The target was an ImmA/IrrE family metallo-endopeptidase from Vibrionaceae.

Target sequence: MNSKQLSDFQIVASYMSGSVPINLNGLCKDLGIELCVKPLNSEISGELERKPDGSFRINVNELHHVNRRNFTVGHEIGHFILHRDLIGDGVDDTKMYRSENVGKYFNQNIKPIHEREANSFAASMLMPRDTLKNYHTITQDLSELASKFQVSKAAMQYRLEDLGLPFNL

Starting nanobody, numbered sequentially along the chain: QLQLVESGGGLVQAGGSMRLSCAASGTISGYIMGWHRQAPGKQRELVAKIYSGLTMYDDSVKGRFTISRDNTKNTVYLQMNSLKVEDTAVYYCAATLDKRPDEVYWGQGTQVTVSS

Predicted structure:
Amino acid sequence: MNSKQLSDFQIVASYMSGSVPINLNGLCKDLGIELCVKPLNSEISGELERKPDGSFRINVNELHHVNRRNFTVGHEIGHFILHRDLIGDGVDDTKMYRSENVGKYFNQNIKPIHEREANSFAASMLMPRDTLKNYHTITQDLSELASKFQVSKAAMQYRLEDLGLPFNL
Amino acid sequence: QLQLVESGGGLVQAGGSMRLSCAASGTISGYIMGWHRQAPGKQRELVAKIYSGLTMYDDSVKGRFTISRDNTKNTVYLQMNSLKVEDTAVYYCAATLDKRPDEVYWGQGTQVTVSS
């Protein structure tokens, strides 16, 4: 683990301590990541790529609902924080793809465990435990919580179940 | 002046489990909490960090170690499973504010020794 990864963790934490929904545009800017919404193959939710100048870009599929796009951005930030050393500078290793058909990757060094880590990272970052617990004391309505955090109802339901928090449909 | 006190270290056989605790003198909810370790003859290295449920682990401990926190008790834990001889080290609790990265509060450390 290098000093750049530790510094980036602190940047993410500073956004998590603020308001929700998480300011993904500001976060990407402070991490030095270019965030682009554009059409991708329908099987691809998003990708994290290393640009020729060594900086990173997240492309997220414009065809997906904004709440799905938010989770995809969080997922690719997870790869940036946790797995960027697996994205090489070489000819064929500059991108990771995230497909609707889990396990389809451009980069062979990315394994299913890395996808689970990126998903867990995204869930924790977009739905911070302390902030979610606080809002949960105000409302237990799944739709209201999902709307407040700008994530899908499915993502919020998974997060609430993971934290052991009851909810109403 | 947050004070941190580690406990739970000791001698354990390889393959065993151990849980370390870090009690803080005050509220930890605004802190990035972490565990570091220093093996004989090596530099201190990060083991795990946690902030509001977000966690990060060193690759050598992923799947075996779990960091957690209980804000009501101002305590951070490190659950260590499937321990290996190479996990032998002094383990230190650390706390950092997200706004002051150069101010790290350290505990005194607790020794973990894994015997074969």

All structures and effects described here were computed predictions, and none was confirmed by experiment.

The first variant, with threonine in place of the binder's Ser52, was predicted to bind less strongly than the starting design. This CDR2 serine had hydrogen-bonded to the backbone of target Arg129 and Asp130, whereas threonine only grazed them. Its extra methyl group probably hindered that close approach, and serine stayed.

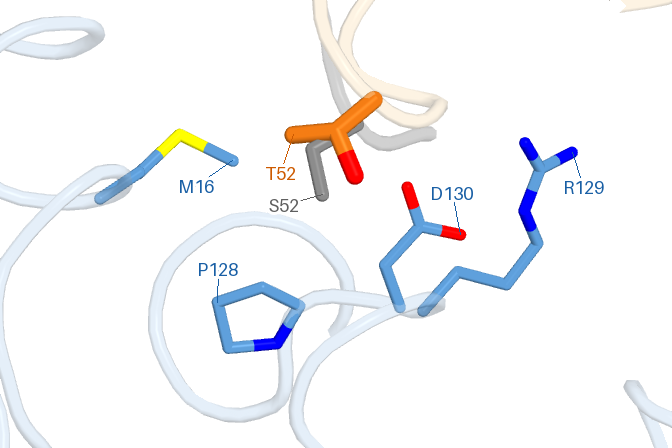
Threonine (orange) in place of binder Ser52 (gray), with target Met16, Arg129 and Asp130 (blue). Here and below, any dashes link polar atoms that lie close in one sampled model; only those that persist from model to model count as bonds in the text.

Tyrosine in place of Lys49, together with histidine in place of Pro101, made the modelled nanobody bind better. In CDR2, tyrosine lay against target Leu6 and Phe9 as lysine had, and a ring plausibly suited those hydrophobic partners better. In CDR3, histidine gave up proline's contact with target Gln10. Neither mutation was tested alone, and both were carried forward.

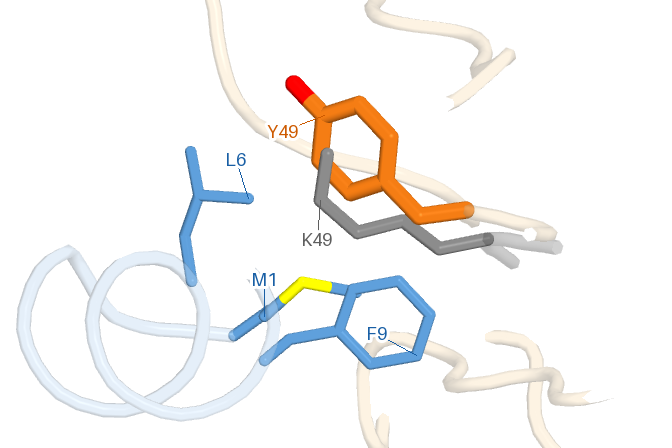
Tyrosine in place of binder Lys49, with target Met1, Leu6 and Phe9.

The computed effect of leucine in place of Gly53 was strongly detrimental. Glycine had only brushed target Ser124 and Arg129. Leucine leaned on that arginine, but binder Ser52 lost both hydrogen bonds and binder Tyr51 left target Ser17. Presumably a bulky hydrocarbon offered this polar patch too little in return, and it was dropped.

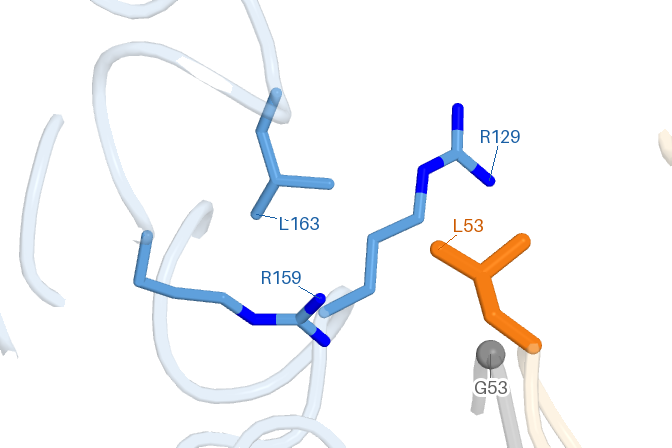
Leucine in place of binder Gly53, with target Arg129, Arg159 and Leu163.

When isoleucine was put in place of Gly53 and arginine in place of Asp98, predicted binding fell far below that of the best design so far. The CDR3 aspartate had touched target Ser14 and hydrogen-bonded to target Ser17. The variant could not be placed reliably on the target, so no contacts explained the loss or divided the blame.

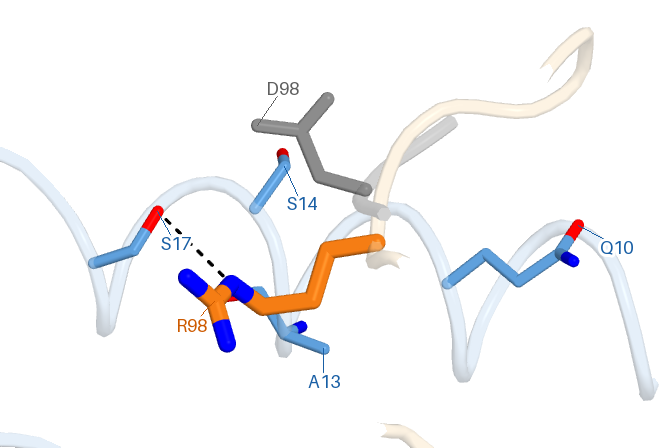
Arginine in place of binder Asp98, with target Gln10, Ala13, Ser14 and Ser17.

Aspartate in place of Gly53 improved the predicted affinity. It rested against target Arg129, hydrogen-bonded to target Ser124 and formed a salt bridge with target Arg159. The binder lost the same Ser52 and Tyr51 contacts as with leucine, and target Asp162 brought a like charge close by, but the new polar interactions apparently outweighed those costs. Asp53 was kept.

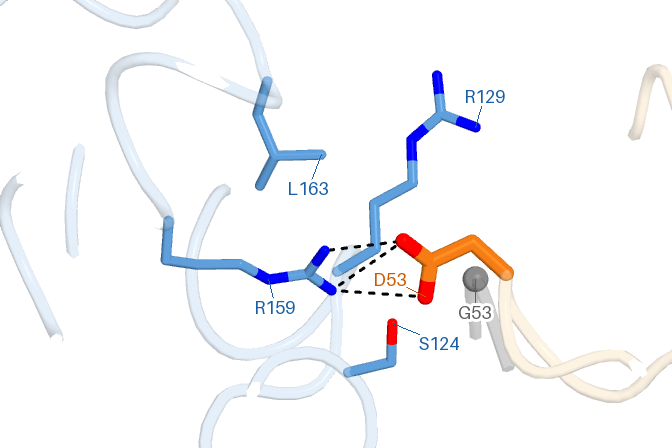
Aspartate in place of binder Gly53, with target Ser124, Arg129 and Arg159.

As for glutamine in place of Met56, the modelled variant bound about as well as the best design so far. This CDR2 methionine had touched target Met1, Gln5, Phe9 and Leu82. Glutamine, similarly long and flexible, kept all but Gln5 and hydrogen-bonded to the backbone of target Ile81, while binder Asp53 lost its bond to target Ser124. The changes seemed to cancel, and methionine stayed.

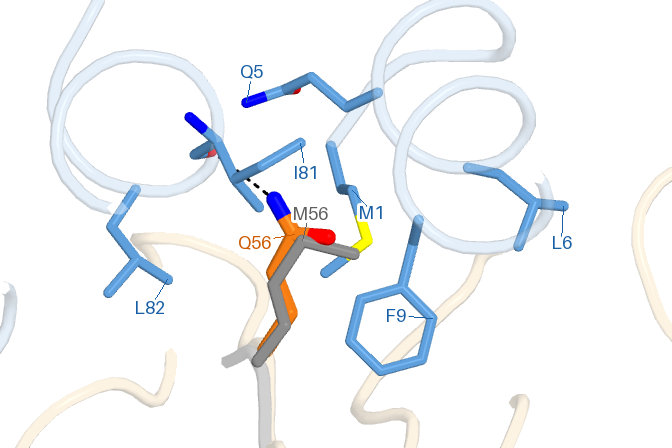
Glutamine in place of binder Met56, with target Met1, Phe9, Ile81 and Leu82.

The variant with arginine in place of Tyr51 and valine in place of Leu97 was predicted to bind less strongly. Tyrosine had covered target Phe9, Ala13 and Met16, and arginine missed the phenylalanine. Valine lost leucine's faint contact with target Gln10, while binder Asn71 gained a hydrogen bond to target Asp130. Lost aromatic packing was a likely cause, though it was not isolated, and both mutations were dropped.

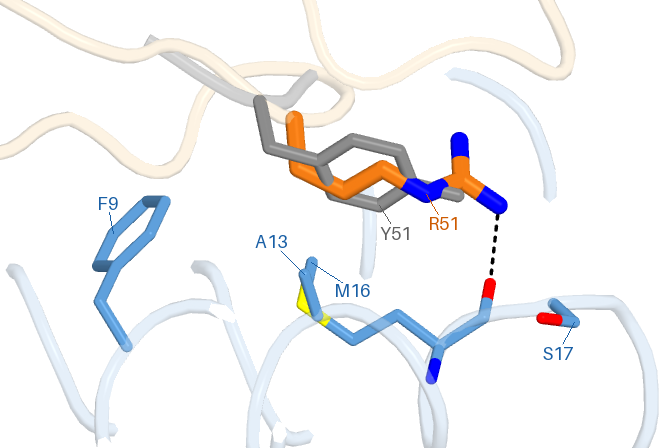
Arginine in place of binder Tyr51, with target Phe9, Ala13 and Met16.

Glutamate in place of Asp53, with tyrosine in place of Leu54, made predicted binding far worse. Glutamate kept the bonds to target Ser124 and Arg159 but came away from target Arg129. Tyrosine retained leucine's contacts with target Phe9 and Phe121 but lost target Met16. Binder Met56 also left target Phe9, although binder Tyr49 reached target Met1. Either larger side chain may have disturbed a snug fit, and neither was kept.

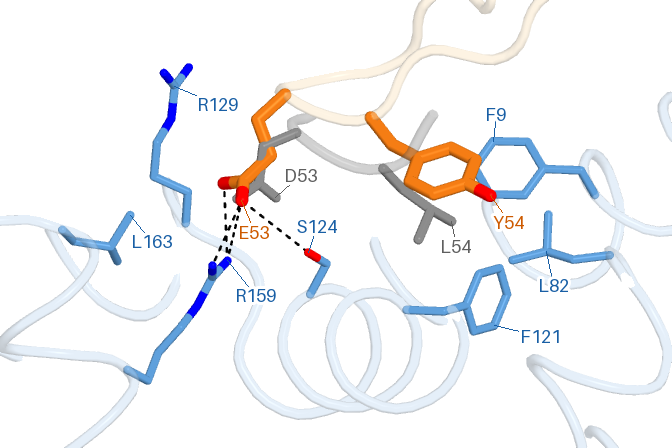
Glutamate and tyrosine in place of binder Asp53 and Leu54, with target Phe9, Phe121, Ser124 and Arg159.

The effect of leucine in place of Lys99 on modelled binding was severely unfavorable. This CDR3 lysine had scarcely reached target Gln10, whereas leucine settled against it, and binder Met56 shifted from target Leu82 to Ile81. Those contacts did not explain so large a loss. Lysine stayed.

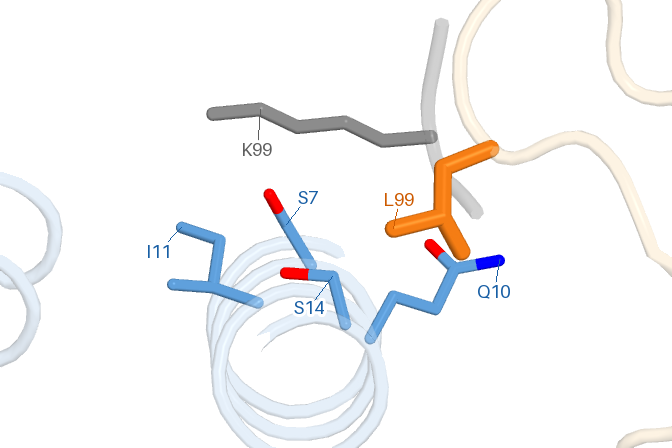
Leucine in place of binder Lys99, with target Gln10, Ile11 and Ser14.

When asparagine was introduced in place of Tyr51, predicted binding weakened greatly. It still touched target Phe9 and Ala13 but fell short of Met16. Binder Asp53 rearranged too, meeting target Met16 and trading its hydrogen bond with target Ser124 for one with the backbone of target Arg129. A small amide probably covered this helix face less well than a ring, and tyrosine remained.

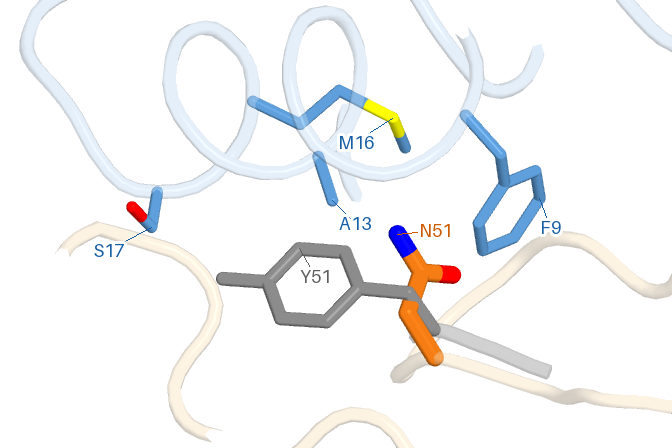
Asparagine in place of binder Tyr51, with target Phe9, Ala13 and Met16.

Tryptophan in place of Asp58 left the computed affinity about where it was. The CDR2 aspartate had hydrogen-bonded to the backbone of target Met1, while tryptophan merely skimmed target Gln5. That bond to the end of the target chain therefore seemed dispensable, but with no gain the mutation was set aside.

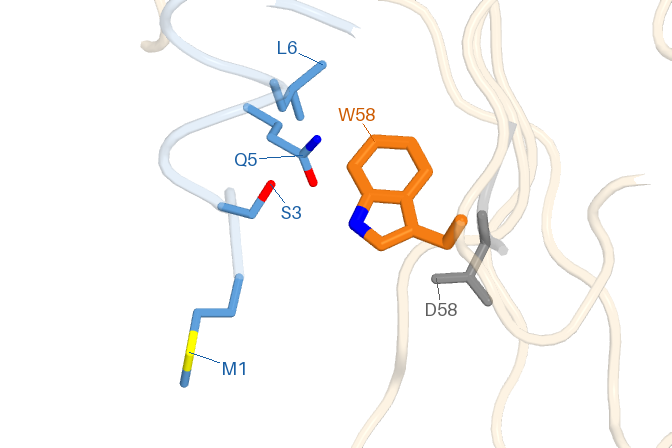
Tryptophan in place of binder Asp58, with target Met1 and Gln5.

As for histidine in place of Tyr51 with threonine in place of Asp102, predicted binding stayed about the same. Histidine preserved the contacts with target Phe9, Ala13 and Met16, which suggested that another flat ring could serve. Neither residue at binder position 102 engaged the target consistently. The best design so far was unchanged.

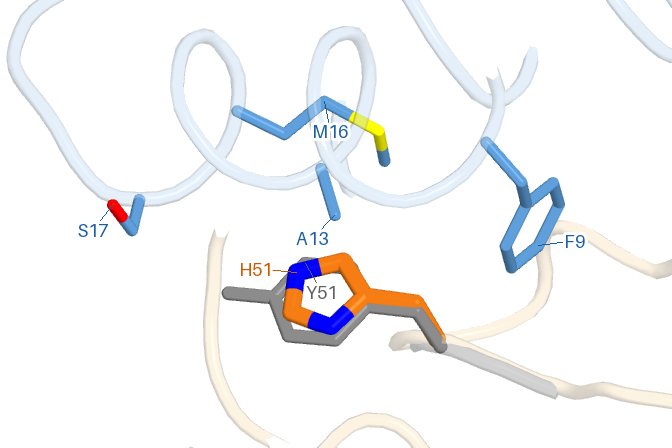
Histidine in place of binder Tyr51, with target Phe9, Ala13 and Met16.

The variant with phenylalanine in place of Met56 and isoleucine in place of Asp58 was expected to bind less strongly. Phenylalanine touched only target Gln5, giving up Met1, Phe9 and Leu82, and isoleucine lost the hydrogen bond to target Met1. Since tryptophan had shed that bond harmlessly, suspicion fell on the rigid phenylalanine, although it was never tested alone. Both were dropped.

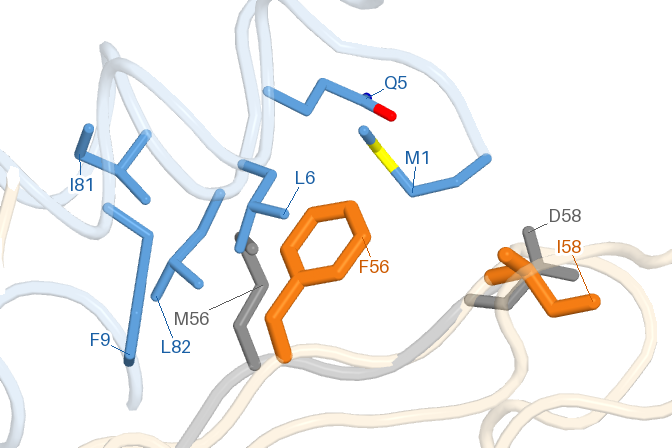
Phenylalanine and isoleucine in place of binder Met56 and Asp58, with target Met1, Gln5, Phe9 and Leu82.

Proline in place of Asp98 made the nanobody bind better in the prediction. In the best design so far, aspartate had touched only target Ser14, whereas proline lay along target Ala13, Ser14 and Ser17. Binder Lys99 also reached target Ser14, although binder Asp53 and Met56 lost their respective links to target Ser124 and Leu82. The compact ring probably fitted these small helix residues and may have stiffened CDR3. It was carried forward.

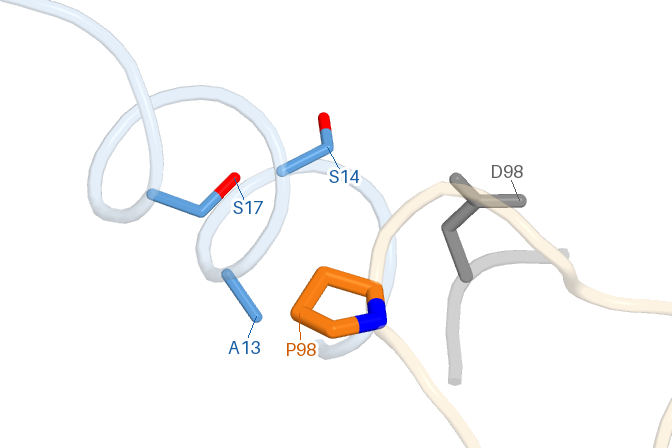
Proline in place of binder Asp98, with target Ala13, Ser14 and Ser17.

The predicted effect of leucine in place of Met56 was roughly neutral. Leucine kept methionine's contacts with target Gln5 and Phe9 and exchanged target Ile81 for Met1. One medium-sized hydrophobic side chain apparently stood in for another, and methionine was retained.

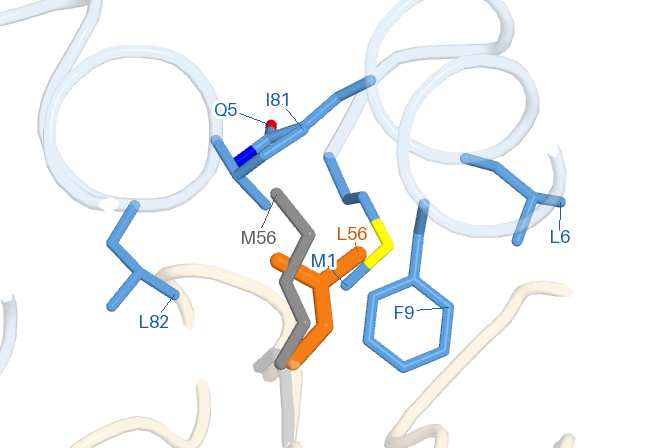
Leucine in place of binder Met56, with target Met1, Gln5, Phe9 and Ile81.

The best design overall carried Tyr49, Asp53, Pro98 and His101. It was predicted to bind far better than the start, and its interface was modelled with confidence.

Final sequence: QLQLVESGGGLVQAGGSMRLSCAASGTISGYIMGWHRQAPGKQRELVAYIYSDLTMYDDSVKGRFTISRDNTKNTVYLQMNSLKVEDTAVYYCAATLPKRHDEVYWGQGTQVTVSS

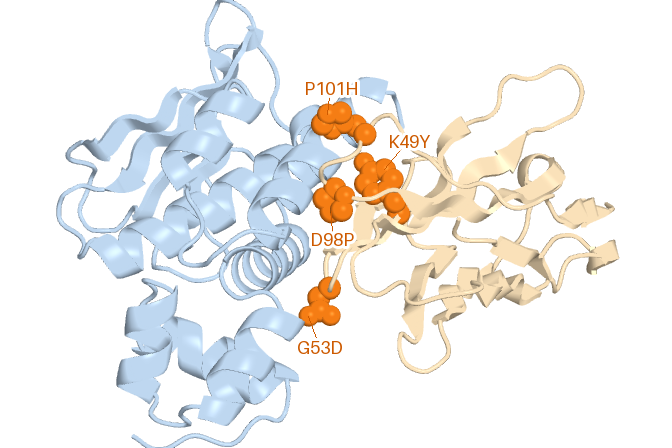
The whole final complex, with the target in pale blue, the binder in pale orange and the side chains that differ from the start as orange spheres.

Taken together, the predictions favored a binder that covered the target helix from Leu6 to Ser17, with binder Ile32, Tyr49, Tyr51, Leu54 and Met56 gathered around target Phe9. Binder position 51 did best with a ring, tyrosine or histidine, that spanned target Phe9 to Met16, while position 56 accepted methionine, glutamine or leucine. Beside this hydrophobic core, the predictions favored aspartate at binder position 53, facing target Arg129 and Arg159, and proline at 98 against the helix. Serine at 52 and lysine at 99 were worth keeping, whereas position 58 seemed more forgiving.

The binder residues to avoid were threonine at 52, leucine at 53 or 99, and asparagine at 51. Arginine at 51 or 98, isoleucine or glutamate at 53, and aromatic rings at 54 or 56 were also disfavored, though only on the evidence of paired mutations.